Shaping a nanobody against a Pseudomonas gingeri protein

The target is a DUF1934 domain-containing protein from Pseudomonas gingeri.

Target sequence: MSDVKNSKYEKSAPKAEGIMHGVIENRFIVDEKNFRADSVFRDARGTRITGVMLEGGIRHSVSFTLGNEHLPPGEYEFPGDKIGNIYYMVVMPAFPELIYKAERAKLTIRENTSKPYISGDLIFDTETLDSFHYQVRINIFEITGED

Starting nanobody, numbered sequentially along the chain: EVQLQASGGGLVQAGGSLRLSCAASGRLSSNNIDAWFRQAPGKEREFVTAILVSDGSTSYTDSVKGRFTISRDNAKNTVYLEMNSLKPEDTAVYYCATLEYRTITPDAWEPIKMYWGQGTQVTVSS

All structures and outcomes here are computed predictions, and none has been checked by experiment.

The first step swaps P to N at position 111 and Y to F at position 115, both in the binder's CDR3 loop. P111 rests against target L98, I99 and Y100, while Y115 has no lasting contact. The predicted effect on affinity is detrimental. The variant cannot be placed reliably on the target, and the starting design remains the parent, the best so far. Putting a polar group against a hydrophobic patch may be the cost, although the two swaps cannot be separated.

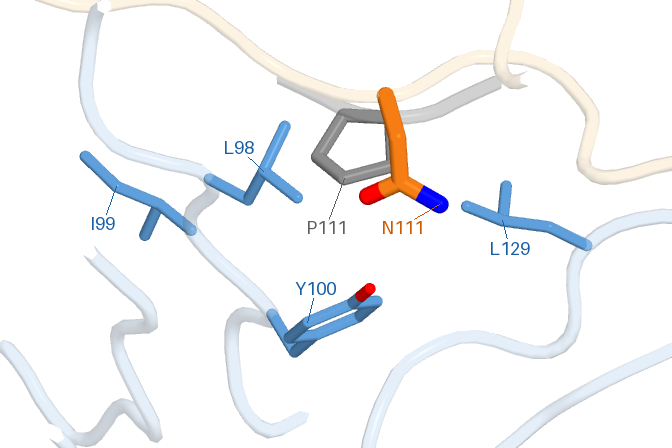
P to N at position 111, with the old side chain gray, the new one orange, and target L98, I99, Y100 and L129 blue. The close-ups each come from a single predicted structure, whose polar contacts are dashed; the text goes by what most predictions agree on, which may be fewer bonds.

The next step swaps L to P at position 52, in CDR2, and Y to L at position 115. Of the two, only L52 steadily touches the target, at F95. The outcome is a predicted loss of binding, and both swaps are dropped. No dependable complex emerges. Proline might distort CDR2 beside F95, but both variants so far also remove Y115, which could matter indirectly.

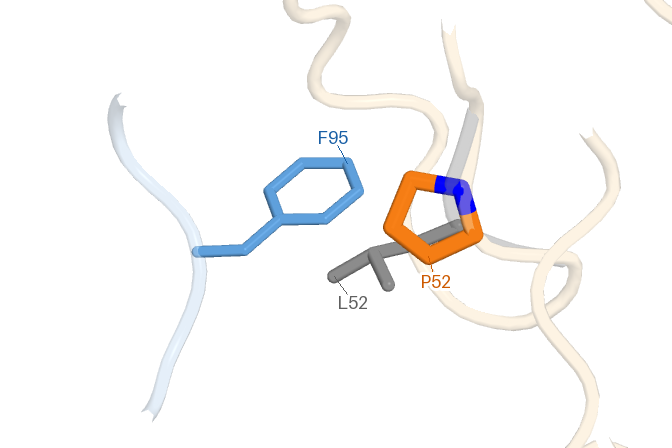
L to P at position 52 beside target F95, overlaid on the parent's pose.

The third step swaps W to L at position 109. This CDR3 tryptophan lies against target P96 and L98, and its backbone hydrogen-bonds to that of E97 and I99. Predicted binding is greatly improved, and the variant becomes the parent. Leucine keeps all these contacts, and binder T61 gains a hydrogen bond to the backbone of target G56. A smaller hydrophobic side chain probably lets the loop settle more easily along the target strand.

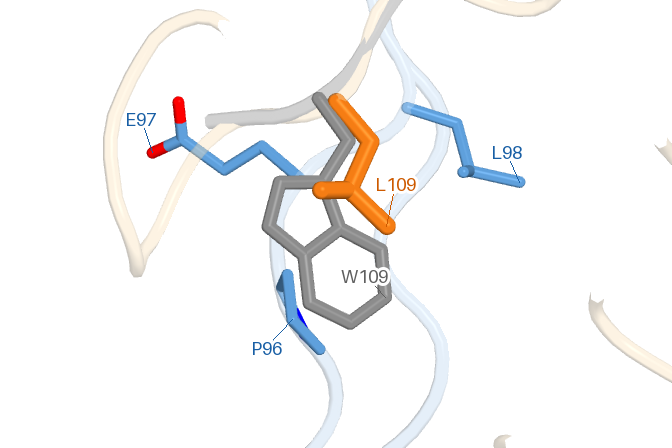
W to L at position 109, with target P96, E97 and L98.

Next come I to Y at position 104 and E to N at position 110, both in CDR3. I104 grazes target I99, while E110 touches target K101 and sits near the similarly charged E127. The expected effect on affinity is strongly detrimental, so the parent stands. The binding geometry becomes uncertain. Either the added bulk or the loss of an acid beside K101 could be responsible.

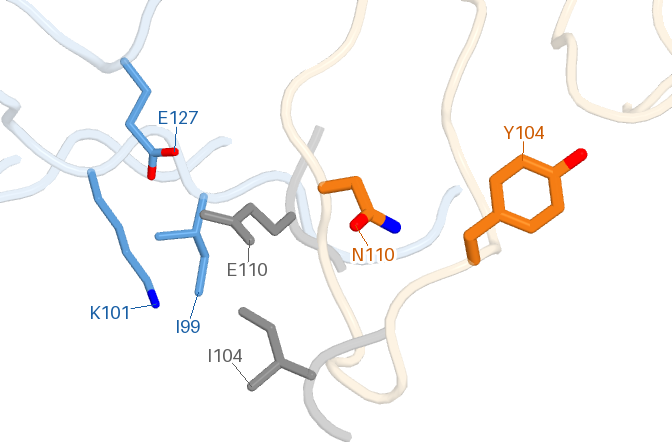
I to Y at position 104 and E to N at position 110, with target I99, K101 and E127.

The fifth step swaps S to W at position 59, in CDR2. The serine touches target F95 and hydrogen-bonds to the backbone of P93. The outcome is a computed gain in binding, and the swap is carried forward. Tryptophan gives up the hydrogen bond but spreads across target I58, M92, P93 and F95. Covering this hydrophobic surface apparently outweighs losses elsewhere, including the contact of binder F47 with I58 and the bond from T61.

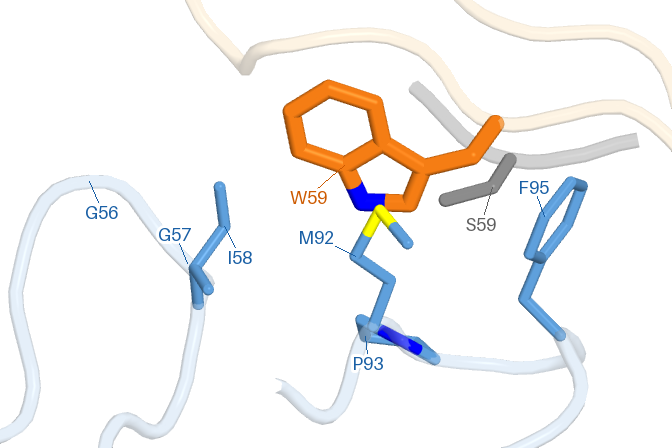
S to W at position 59, with target I58, M92, P93 and F95.

The following step swaps L to W at position 109, restoring the original residue where leucine meets target P96 and L98. Modelled binding is greatly weakened relative to the parent, so leucine stays. Tryptophan retains the backbone bonds and the P96 contact but here loses L98. Leucine is favored with either residue tried at position 59, which suggests that the large ring itself fits this site poorly.

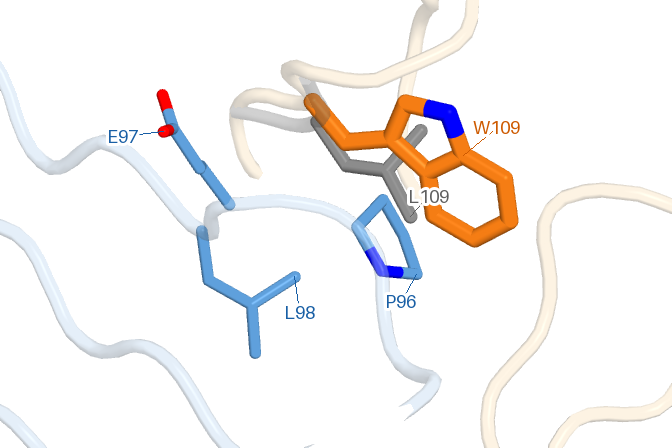
L to W at position 109, with target P96, E97 and L98.

The seventh step pairs W to S at position 59 with A to L at position 108, in CDR3. W59 covers target I58, M92, P93 and F95, whereas A108 scarcely reaches E97 and I99. The predicted effect on affinity is beneficial, and both swaps enter the parent. Serine recovers its bond to P93, and L108 now lies against E97 and I99. This design differs from the third step's only at position 108 and outranks a design that had already surpassed it, so leucine earns credit, probably for filling space that alanine leaves empty. Whether the return to serine helps is unresolved.

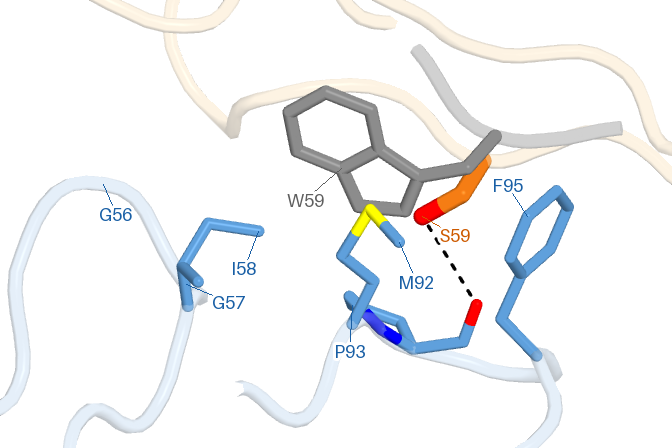
W to S at position 59, with target I58, M92, P93 and F95.

The next swaps, both in CDR3, are R to W at position 102 and K to V at position 113. R102 sits near the positive target K101, and K113 touches target D130. The outcome is a large predicted loss of binding, and neither is kept. The model finds no convincing placement. Removing two positive charges may spoil the match to the target's acidic E127 and D130, but neither swap can be singled out.

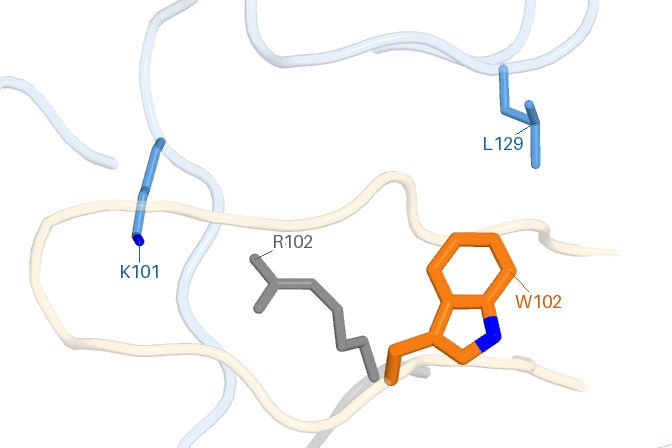
R to W at position 102, overlaid on the parent's pose, with target K101 and L129.

The ninth step swaps P to G at position 111, where proline touches target L98 and Y100. Binding is predicted to weaken relative to the parent, which is retained. Glycine makes a backbone hydrogen bond with target I99 but loses both of the ring's contacts. Proline likely supplies hydrophobic surface and stiffness together, a reading that also fits the earlier asparagine variant.

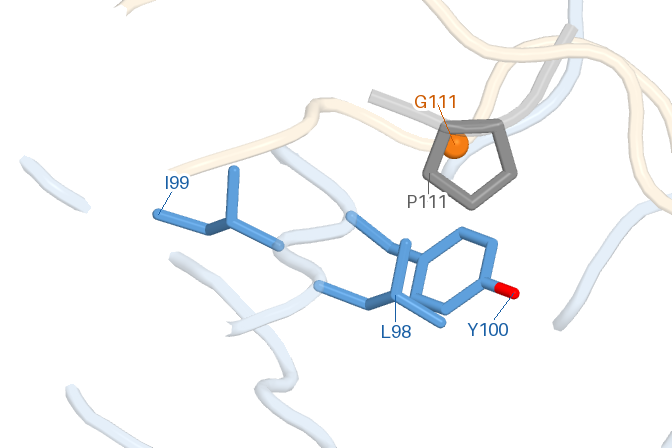
P to G at position 111, with target L98, I99 and Y100.

Then come L to P at position 108 and E to R at position 110. L108 leans on target E97 and I99, and E110 on target K101. The computed effect on affinity is strongly detrimental, and both are discarded. With no trustworthy pose, the cause is conjecture: proline may disrupt the neighboring backbone pairing, and arginine may repel K101.

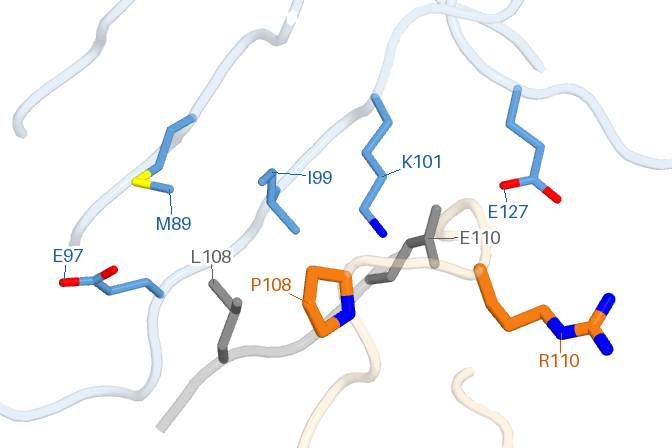
L to P at position 108 and E to R at position 110, overlaid on the parent's pose, with target E97, I99, K101 and E127.

The eleventh step swaps S to R at position 57, in CDR2, and I to L at position 112, in CDR3. S57 only brushes target F95, and I112 touches target L129. The outcome is a predicted gain in binding, giving a new parent. R57 reaches target P96, and L112 stays against L129. Salt bridges also appear from binder R102 to target E127 and from binder E110 to target K101. Arginine's reach or a subtle repositioning of CDR3 could explain the gain, so the credit belongs to the pair.

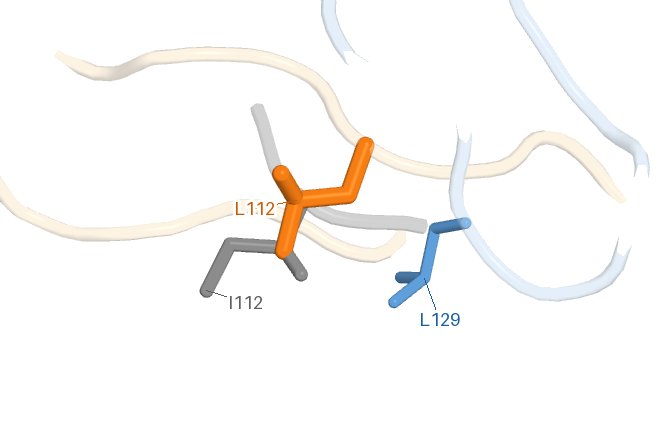
I to L at position 112, with target L129.

The next step swaps D to N at position 107, a CDR3 residue whose backbone pairs with target E97. Modelled binding is weakened relative to the parent, so aspartate stays. The backbone bond survives, but binder R102 loses its salt bridge to target E127 and sits near the positive K101. The aspartate's charge may help organize the loop.

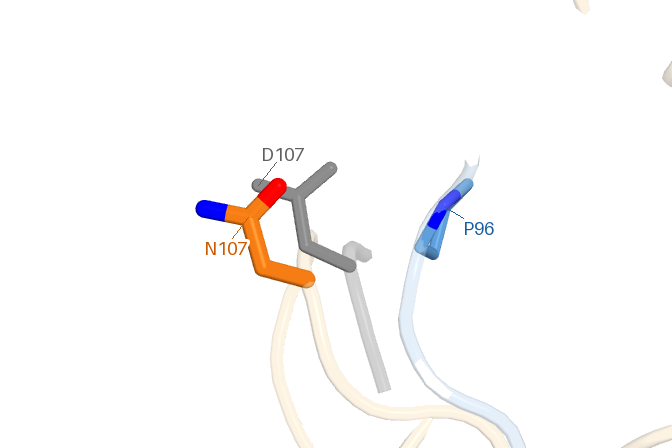
D to N at position 107, with target P96.

The thirteenth step swaps L to F at position 112, where leucine meets target L129. No real effect on affinity is expected, and the parent is kept. Phenylalanine touches the same residue, and binder M114 gains contact with target F132. The site seems to accept hydrophobic side chains of different sizes.

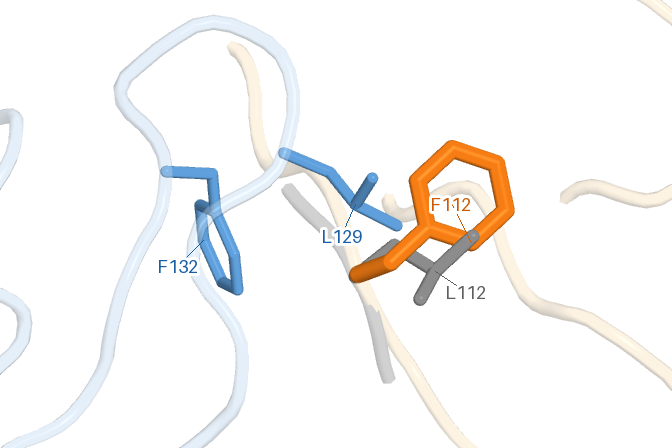
L to F at position 112, with target L129 and F132.

Another step swaps D to G at position 107, the backbone partner of target E97. The outcome is a computed loss of binding, and the swap is set aside. The pairing again persists, but binder D62 loses its hydrogen bonds to target G56 and G57. As with asparagine, the bridge from binder R102 to target E127 disappears, supporting an indirect role for aspartate.

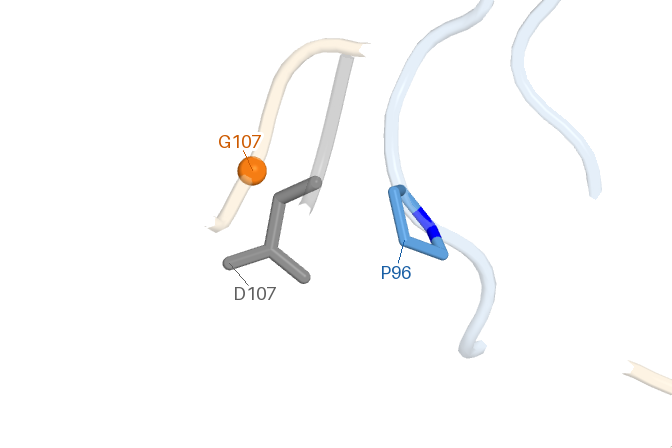
D to G at position 107, with target P96.

The fifteenth step swaps I to L at position 33, in CDR1, where isoleucine touches target F95. Predicted binding is essentially unchanged relative to the parent, which stays. Leucine makes the same contact, so either isomer appears to suit the aromatic ring.

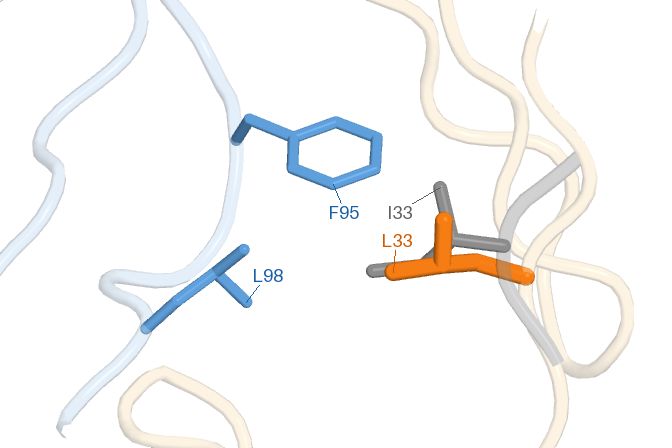
I to L at position 33, with target F95 and L98.

The best design is therefore that of the eleventh step, predicted to bind far better than the start. It carries S to R at position 57, A to L at position 108, W to L at position 109 and I to L at position 112.

Final sequence: EVQLQASGGGLVQAGGSLRLSCAASGRLSSNNIDAWFRQAPGKEREFVTAILVSDGRTSYTDSVKGRFTISRDNAKNTVYLEMNSLKPEDTAVYYCATLEYRTITPDLLEPLKMYWGQGTQVTVSS

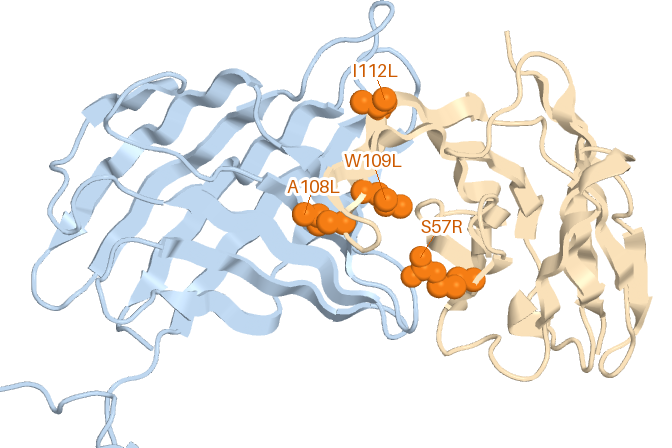
The final complex, with the target pale blue, the binder pale orange and side chains that differ from the start as orange spheres.

The predictions favor a binder whose CDR3 pairs with the backbone of target E97 and I99 through positions 107 and 109, and covers that strand with medium-sized hydrophobic side chains: leucine at 108 and 109, and proline at 111. Position 112 can meet target L129 with leucine or phenylalanine. Binder I33, F47, A50, L52, R57 and S59 surround the hydrophobic patch of target I58, M92, F95 and P96, while framework residues E44, T61 and D62 add polar contacts.

The favored charges are a base at binder position 102 facing target E127, an acid at 110 facing target K101, and aspartate at 107. The clearest things to avoid are tryptophan at 109, glycine at 111, and asparagine or glycine at 107. Proline at 52 or 108 and loss of the original charges at 102, 110 or 113 also look unfavorable, though that evidence comes only from paired swaps.